# Fitting a minibinder to a TetR-family protein

A tyrosine sits on a loop between a glycine and a proline, offering a binder an aromatic ring to lean on. It belongs to our target, a tetracycline repressor TetR C-terminal domain-containing protein from Actinomycetota.

Target sequence: MTVDERHVFAALADELIPRAQGMPSASEAEVPTVWLDVALHARPDLIGPLREAIARAGTTAPRDSLEKLNSAHGQLFDALTTATAGAYLLNPDVRRLIGYPGQVPHPLTDDTAEYFDLLEKVVERGEIYRHASG

Starting binder, 70 residues long: QSLKELLEKAEKLAKKTKEAKEIFKKALEIYNAMSFKPSKEFIAKKFIKIFKLVNKGELSEEDFIKAVLS

Predicted complex (target, then binder):
């Protein structure tokens, strides 16, 4: 994705997911940068439709672009919303705010300290439950 | 975080539980605060998928990624 494509996407994403009720906007949650790339690596088939949606949106006001995509280009709109909402929910801070911490996603750079702390605690609990689970 | 809190959190995530319903309730509160109606719909759809995952007791990162990107 080019810098210009990311700017157009960020405007669309922030219209889809604005800051509200203590939740970050798409841009505040690093969706147009970090988490979009994670999402597209998992779903590379979304890249083509997403770039087409971005190209059709151009510099048009984001609300108007989204309304036109939704009414006239439903497949492109679905790809855009899937990539945006998916990337948003991949952010561990977003997951924590909604009450579903799950496993902590690991960044591509190996930031292991917190992850190993969690694994050590899981191993300790496994030993405790191993004796109880007979 | 205490060991007790970690055990309680792990057990809640592993069950068909009140926590899945509370996640959905939290999603509805966020959903109702949003102004763009199609945003409400796709956010609600994603939270329903997370709710279903929690109800199945599936906690794998791979299954979570698949669910939120479907």
């Amino acid at each position: 994705m080019t810098v210009d494509e990311r700017h157009v996407f960020a405007a669309l994403a922030d219209e889809l997911i604005p800051r509200a009720q203590g939740m970050p906007s798409a841009s505040e949650a690093e969706v147009p940068t970090v988490w979009l790339d994670v999402a597209l690596h998992a779903r590379p088939d979304l890249i083509g439709p997403l770039r087409e949606a971005i190209a059709r949106a151009g510099t048009t006001a984001p609300r108007d672009s989204l309304e036109k995509l939704n009414s006239a280009h439903g497949q492109l709109f679905d790809a855009l919303t899937t990539a945006t909402a998916g990337a948003y929910l991949l952010n561990p801070d977003v997951r924590r705010l909604i009450g579903y911490p799950g496993q902590v996603p690991h960044p591509l750079t190996d930031d292991t300290a917190e992850y190993f702390d969690l694994l050590e605690k899981v191993v300790e609990r496994g030993e405790i439950y191993r004796h109880a689970s007979g | 975080q205490s060991l007790k809190e970690l055990l309680e959190k792990a057990e809640k995530l592993a069950k068909k539980t009140k926590e899945a319903k509370e996640i959905f309730k939290k999603a509805l509160e966020i959903y109702n605060a949003m102004s763009f109606k199609p945003s409400k719909e796709f956010i609600a759809k994603k939270f329903i998928k997370i709710f279903k995952l929690v109800n199945k007791g599936e906690l794998s990162e791979e299954d979570f990624i698949k669910a939120v990107l479907s």

All structures and binding changes here are a model's predictions, and none is measured.

That tyrosine is the target's Tyr100. The starting binder sets Phe64 against it and the target's Leu89, while binder Glu61 forms a salt bridge with target Arg95. Each trial applies replacements to the current lead, beginning with this design. Replacements always name binder residues.

## Glu22Lys, Ile30Leu, Met34Ala and Pro38Ala

What do these four replacements do? Computed binding goes up sharply, and the variant becomes the current lead.

On helix 2, Leu30 keeps isoleucine's contact with target Met23 and adds Tyr88, while Lys22 newly grazes target Ile98. Loop residue 34 remains peripheral, and Ala38 on helix 3 meets target Phe77 as proline did. Leucine's branching may suit that greasy patch, but the binder also shifts, and no single replacement can take credit.

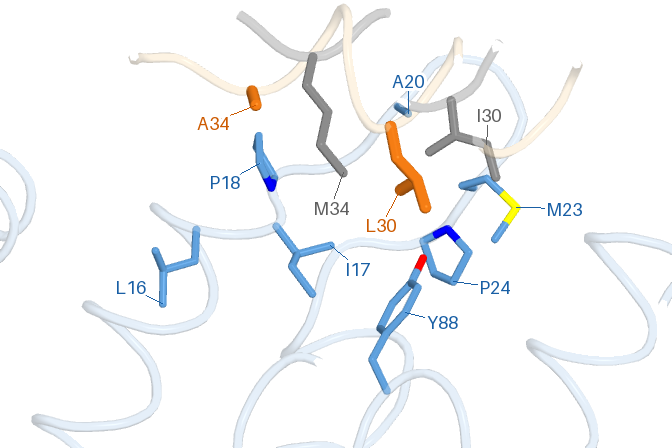
Ile30Leu and Met34Ala near target Leu16, Met23 and Tyr88, with old side chains gray, new ones orange and target residues blue. Each close-up shows one of several predicted models, with close polar atoms joined by dashes; the text follows the consensus of the predictions, so the two can differ.

## Glu19Asp, Leu30Lys, Phe42Leu and Glu62Ser

How does this set fare? It is expected to be a much weaker binder.

Lys30 gives up target Tyr88, and Leu42 on helix 3 loses target Leu16, Ile17 and Ala85. The shorter Asp19 and Ser62 let go of target Pro101 and Leu118, respectively. As the binder shifts, lost hydrophobic contact is the likely cost.

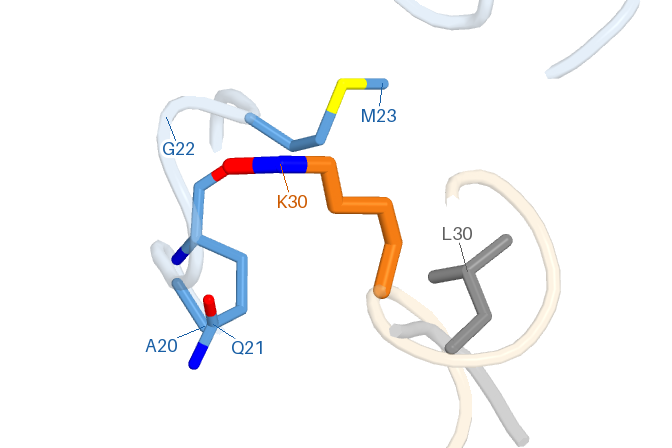
Leu30Lys near target Gly22 and Met23, with the old binder laid onto the new pose.

## Phe36Gln and Glu61Lys

What comes of this pair? Computed binding goes down.

Loop residue 36 still meets target Arg63 and Leu66 as glutamine. On helix 4, Lys61 loses glutamate's salt bridge to target Arg95 and hydrogen bond to Tyr115, keeping only Leu118. Reversing the charge beside an arginine seems the likelier problem.

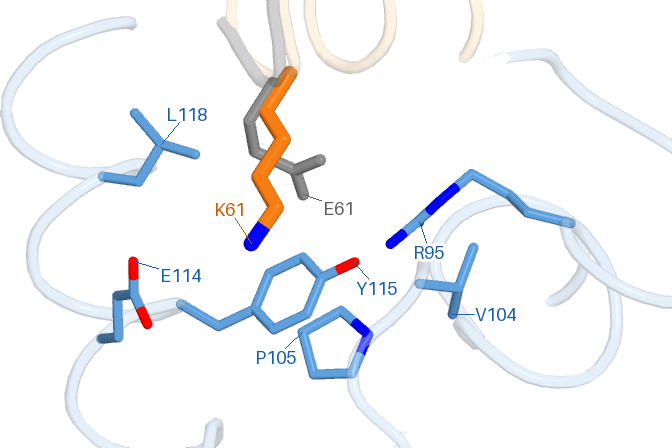
Glu61Lys near target Arg95, Tyr115 and Leu118.

## Ile23Arg, Ser35Gly, Glu61Gly and Ile65Met

Where do these four lead? To a far weaker predicted binder, which the model cannot place reliably.

In the current lead, Ile23 on helix 2 covers target Ile98 and Tyr100, and Ile65 on helix 4 covers target Tyr115, Leu118, Leu119 and Val122. Glycine cannot reproduce loop residue Ser35's hydrogen bond to target Glu15, or Glu61's salt bridge. Any of these changes could contribute.

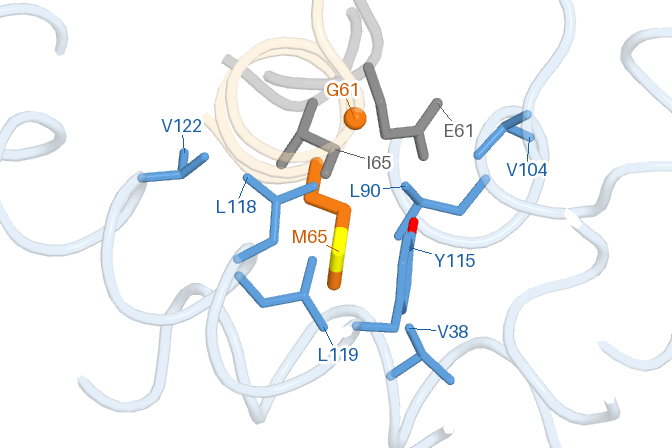
Ile65Met and Glu61Gly laid onto the earlier pose, near target Tyr115, Leu118 and Leu119.

## Phe42Tyr, Phe47Glu, Leu59Ile and Lys66Leu

What happens with this combination? Computed binding drops steeply, and no trustworthy pose emerges.

Phe47 on helix 3 normally lies against target Leu89 and Ile98, an unlikely home for a charge. Tyr42 adds a hydroxyl at another largely nonpolar spot. Leu59's loop contact with target Tyr100 and Lys66's contact with target Val122 are also at stake.

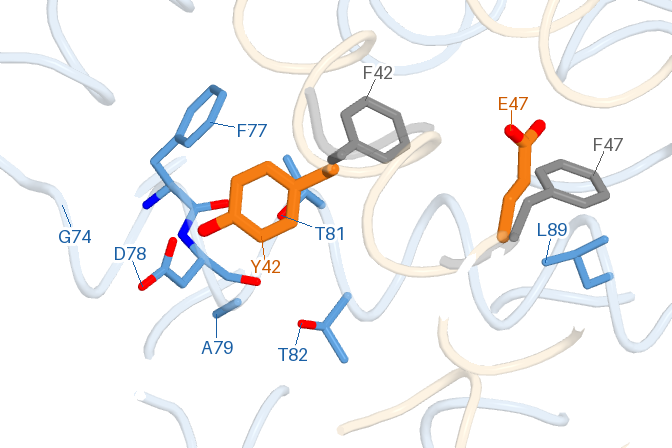
Phe42Tyr and Phe47Glu laid onto the earlier pose, near target Phe77, Thr81 and Leu89.

## Val54Leu and Ser70Met

What do two larger side chains bring? The variant is expected to bind much more weakly.

Leu54 on helix 3 meets target Tyr100 and Pro101 as valine did, and terminal residue 70 still only brushes target Arg43 and Thr82. These contacts don't explain the drop, though elsewhere binder Lys46 and Phe47 lose target Leu89.

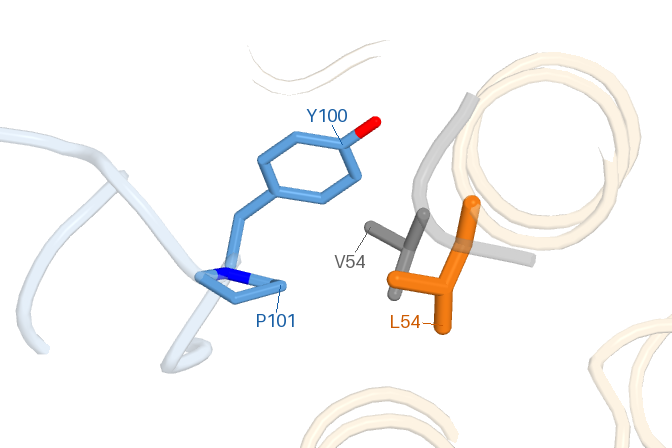
Val54Leu beside target Tyr100 and Pro101.

## Leu30Met, Ala33Val, Ala38Ile and Leu69Phe

How does the model judge these? Computed binding falls a long way.

Met30 and Val33 keep their partners. Ile38 adds target Leu66, Glu67 and Asn70, while Phe69 on helix 4 adds target Ala42 and Leu90. Yet the binder shifts, and its Glu19 and Ile23 lose target Pro101 and Tyr100. Extra bulk may pry other contacts apart.

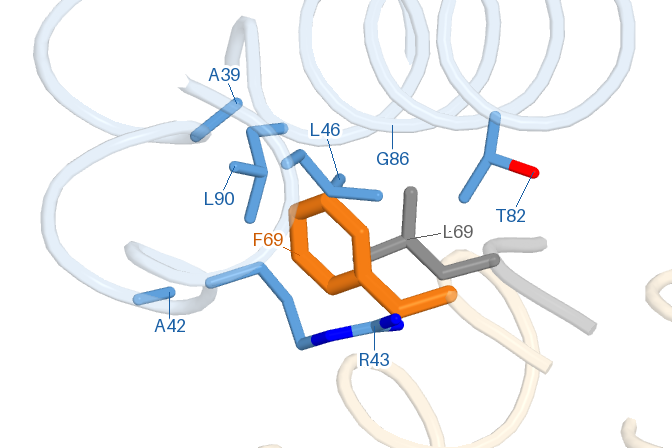
Leu69Phe near target Ala42, Arg43 and Leu90, with the old binder laid onto the new pose.

## Ile23Asn and Lys46Gln

What about two amides? They give a much weaker predicted binder.

Asn23 gains a hydrogen bond to the backbone of target Ile98 but loses Tyr100. On helix 3, Gln46 keeps target Ala85 without reaching Leu89 as lysine did. The new bond apparently cannot make up for the lost nonpolar contact.

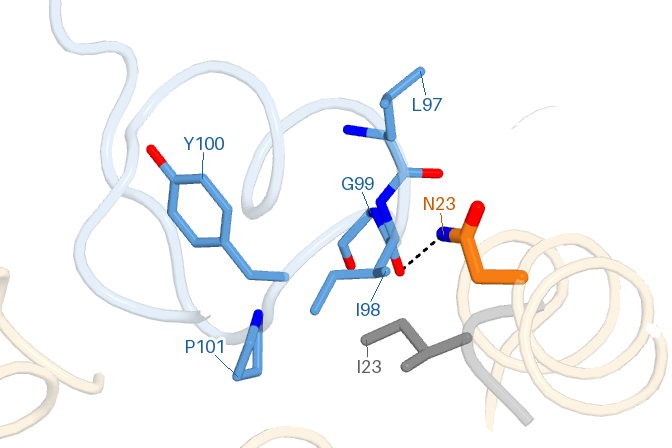
Ile23Asn beside target Ile98 and Tyr100.

## Lys26Glu, Ile50Val, Lys66Glu and Ser70Asn

Which way does this set move binding? Computed binding goes down, and by a lot.

Glu26 on helix 2 still meets target Met23 and Ile98, and Asn70 gains a hydrogen bond to target Arg43. Val50 on helix 3, however, loses target Leu89. Glu66 on helix 4 removes a like charge near target Arg125 but makes no lasting contact. Lost packing may outweigh the polar gains.

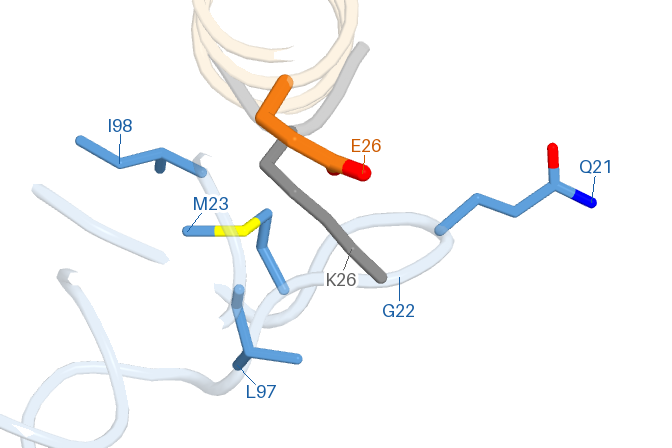
Lys26Glu near target Met23 and Ile98, with the old binder laid onto the new pose.

## Phe42Met and Phe64Asn

What follows from replacing these two rings? The design is expected to be a far weaker binder.

Met42 retains phenylalanine's partners, target Leu16, Ile17, Thr81 and Ala85. Asn64 hydrogen-bonds to target Tyr100 but abandons Leu89 and Arg95, and the binder shifts. The small polar residue at 64 is the stronger suspect.

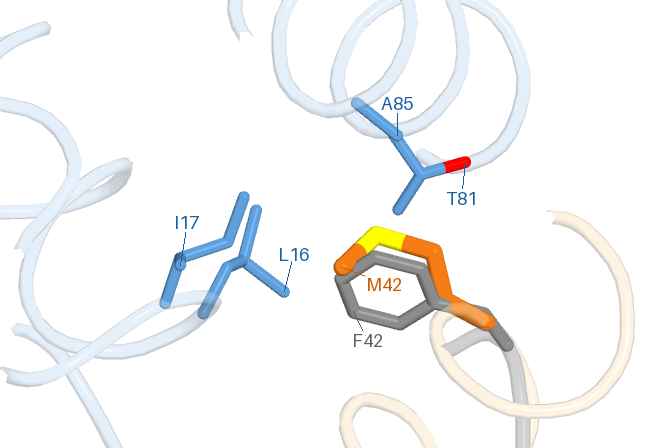
Phe42Met among target Leu16, Ile17, Thr81 and Ala85, with the old binder laid onto the new pose.

## Glu19Gln, Ala34Leu, Phe64Leu and Ser70Arg

How do these four compare with the current lead? Computed binding goes down substantially.

Gln19 keeps target Pro101, while Arg70 finds no stable partner. Leu34 settles on target Ile17 as its neighbor Ser35 loses hydrogen bonds to target Glu15 and Arg63, gaining a different one to Arg63. Leu64 misses target Leu89, suggesting that hydrophobicity without a ring's reach falls short.

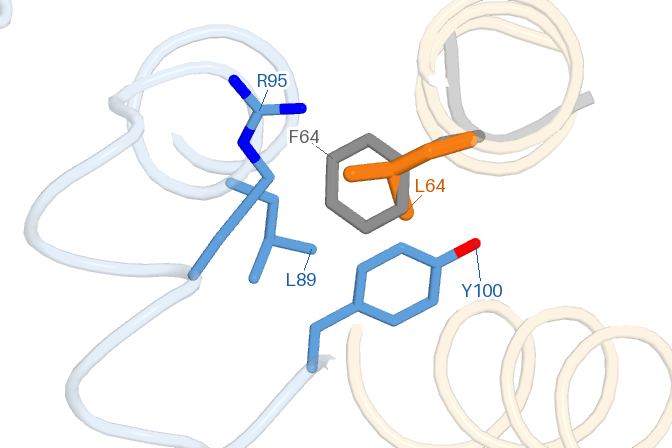
Phe64Leu near target Leu89, Arg95 and Tyr100.

## Lys26Phe, Phe36Trp, Glu62Tyr and Ile65Thr

What do three new aromatics and a threonine do? The result is expected to be a weaker binder.

Phe26 and Trp36 gain no new partners, and Tyr62 loses target Leu118. Thr65 trades isoleucine's patch around target Leu119 for Leu90 alone, plausibly because it is smaller and more polar.

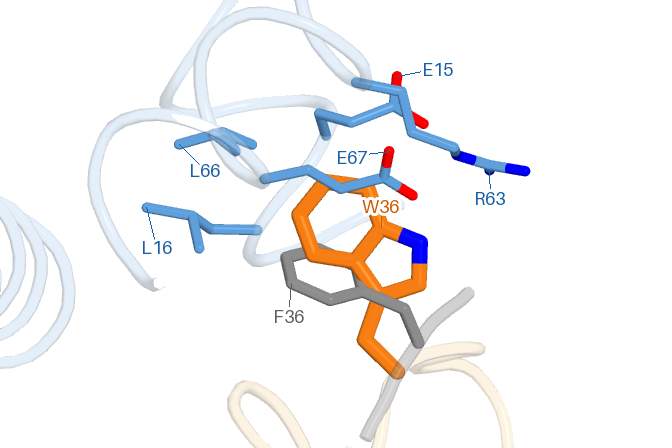
Phe36Trp beside target Glu15, Arg63 and Leu66.

## Ala34Gln, Phe47Leu, Glu62Asp and Ile65Val

What is the effect of this group? Computed binding declines steeply.

Gln34 stays marginal, and Leu47 now only skims target Leu89 and Ile98. Asp62 loses target Leu118, and Val65 leaves the Leu119 patch as the binder shifts. The chemistry at those three positions is conserved, so shorter reach is a likely cause.

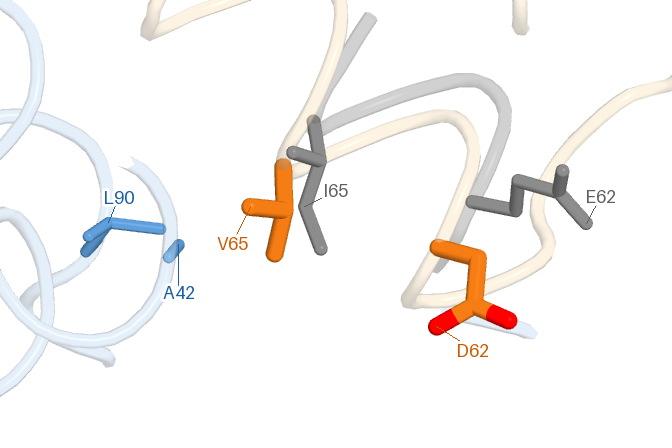
Ile65Val and Glu62Asp with target Ala42 and Leu90, the old binder laid onto the new pose.

## Lys26Ile, Phe42Tyr, Phe47Gly and Phe64Ile

How does this variant do? It is expected to bind far more weakly, and its placement is uncertain.

Gly47 and Ile64 remove two rings that rest on target Leu89, and glycine may also loosen helix 3. That could suffice, leaving unclear the roles of Tyr42 and of Ile26, whose lysine lay on target Met23.

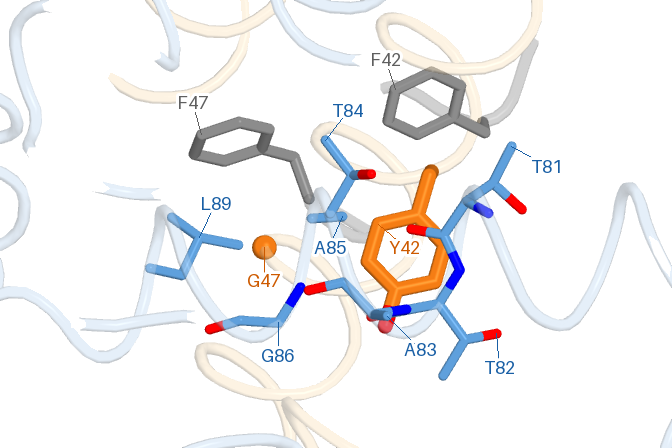
Phe42Tyr and Phe47Gly laid onto the earlier pose, near target Thr81, Ala85 and Leu89.

## Lys26Ser and Phe64Tyr

What does this pair deliver? Computed binding goes down heavily.

Tyr64 keeps phenylalanine's partners and adds a hydrogen bond to the backbone of target Leu89. Ser26 still touches target Met23 and Ile98, so neither residue's contacts explain the result. The binder does shift, taking its Ile23 off target Ile98 and Tyr100.

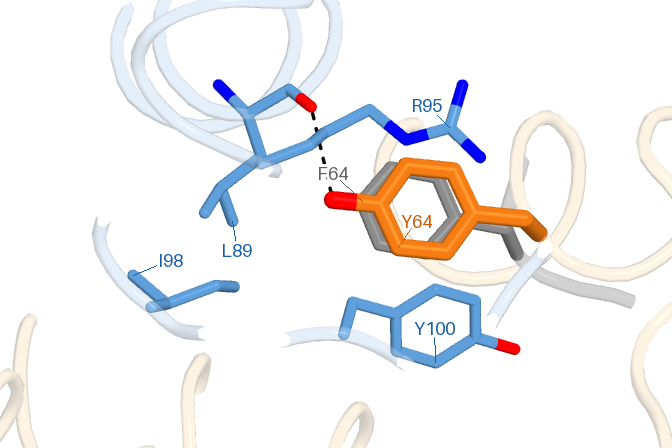
Phe64Tyr near target Leu89, Arg95 and Tyr100, with the old binder laid onto the new pose.

## Ile23Leu and Ser39Pro

What about a leucine and a proline? A much weaker binder is predicted, with no dependable pose.

Ser39 on helix 3 donates a hydrogen bond to the backbone of target Leu16, which proline cannot do. Leu23 looks milder, but its different branching may also matter against target Ile98.

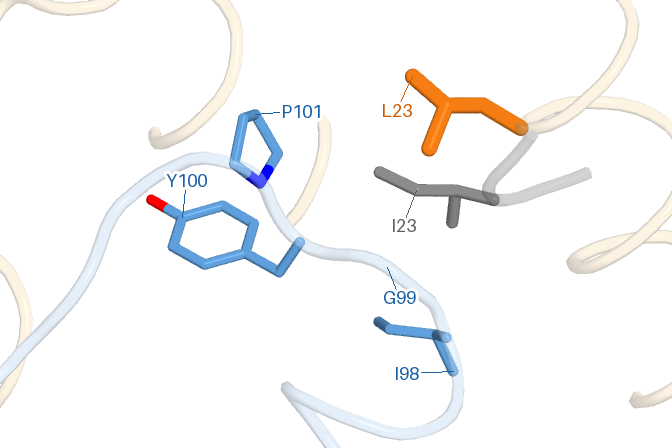
Ile23Leu laid onto the earlier pose, beside target Ile98 and Tyr100.

## Ile23Val, Glu29Asp, Leu30Ala and Phe64Val

What happens when four side chains shrink? Computed binding plunges, and the model cannot settle on an arrangement.

Glu29 on helix 2 only grazes the target, but Ile23, Leu30 and Phe64 cover target Ile98, Tyr88 and Leu89, respectively. Trimming them together probably removes too much hydrophobic surface.

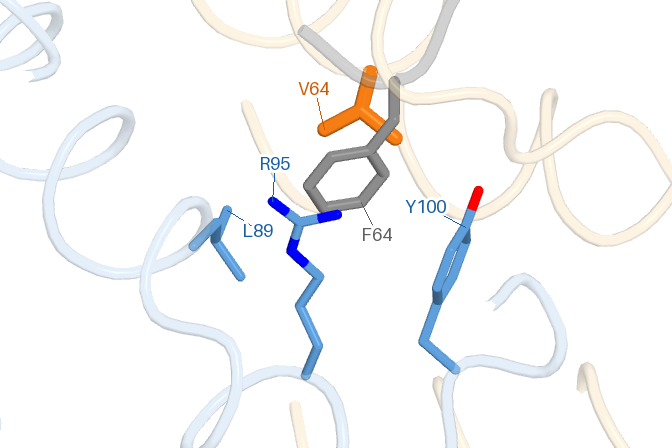
Phe64Val laid onto the earlier pose, near target Leu89, Arg95 and Tyr100.

## Phe42Met and Phe64Tyr

What do these two do together? The variant is expected to be a stronger binder and becomes the current lead.

Flexible Met42 preserves the contacts with target Leu16, Ile17, Thr81 and Ala85. Tyr64 keeps its ring against target Leu89, Arg95 and Tyr100 while hydrogen-bonding to Leu89's backbone. Binder Ser35 also gains a hydrogen bond to target Arg63. Neither replacement is tested alone, but their earlier setbacks now seem to implicate their companions, Phe64Asn and Lys26Ser.

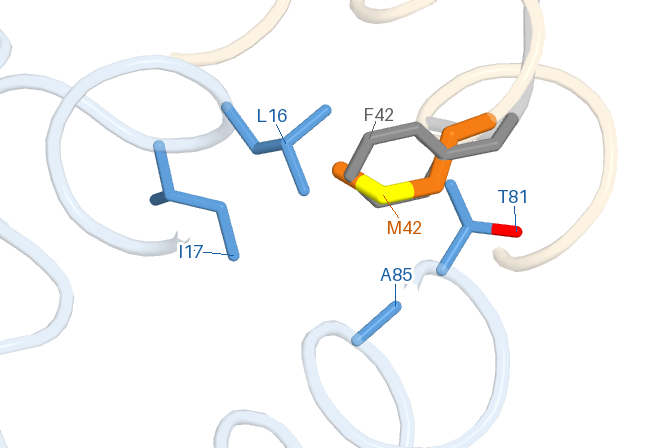
Phe42Met among target Leu16, Ile17, Thr81 and Ala85.

## What this target wants

The best design carries Glu22Lys, Ile30Leu, Met34Ala, Pro38Ala, Phe42Met and Phe64Tyr. It has a confidently modelled interface and is expected to bind far more strongly than the start.

Final sequence: QSLKELLEKAEKLAKKTKEAKKIFKKALELYNAASFKASKEMIAKKFIKIFKLVNKGELSEEDYIKAVLS

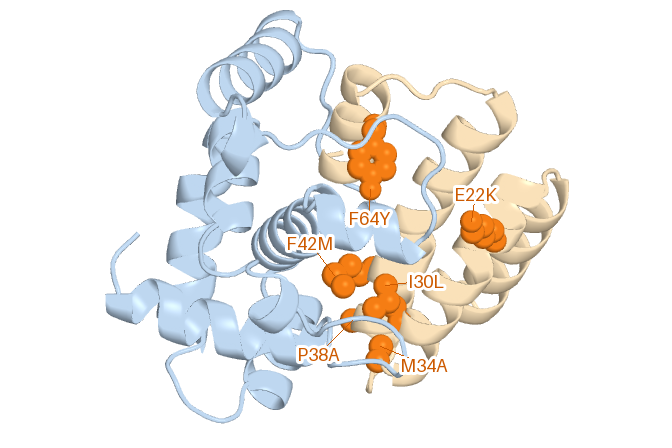
The final complex, target pale blue and binder pale orange, with side chains that differ from the start as orange spheres.

Because replacements come in groups, lessons about single positions remain inferences. The predictions favor broad hydrophobic cover over the target's Leu89, Ile98 and Tyr100, supplied by binder Ile23, Phe47, Ile50 and an aromatic at 64, where tyrosine adds a hydrogen bond. Farther out, they favor leucine at 30, methionine or phenylalanine at 42, isoleucine at 65 and long lysines at 26 and 46.

The favored polar anchors are binder Glu61 facing target Arg95 and Tyr115, Ser35 facing target Glu15 and Arg63, and Ser39 facing the backbone of target Leu16.

The predictions discourage shortening the hydrophobic side chains, reversing the charge at 61 and trading packing for a lone hydrogen bond. Added bulk at 38, 54 or 69 also appears only in designs with weaker computed binding.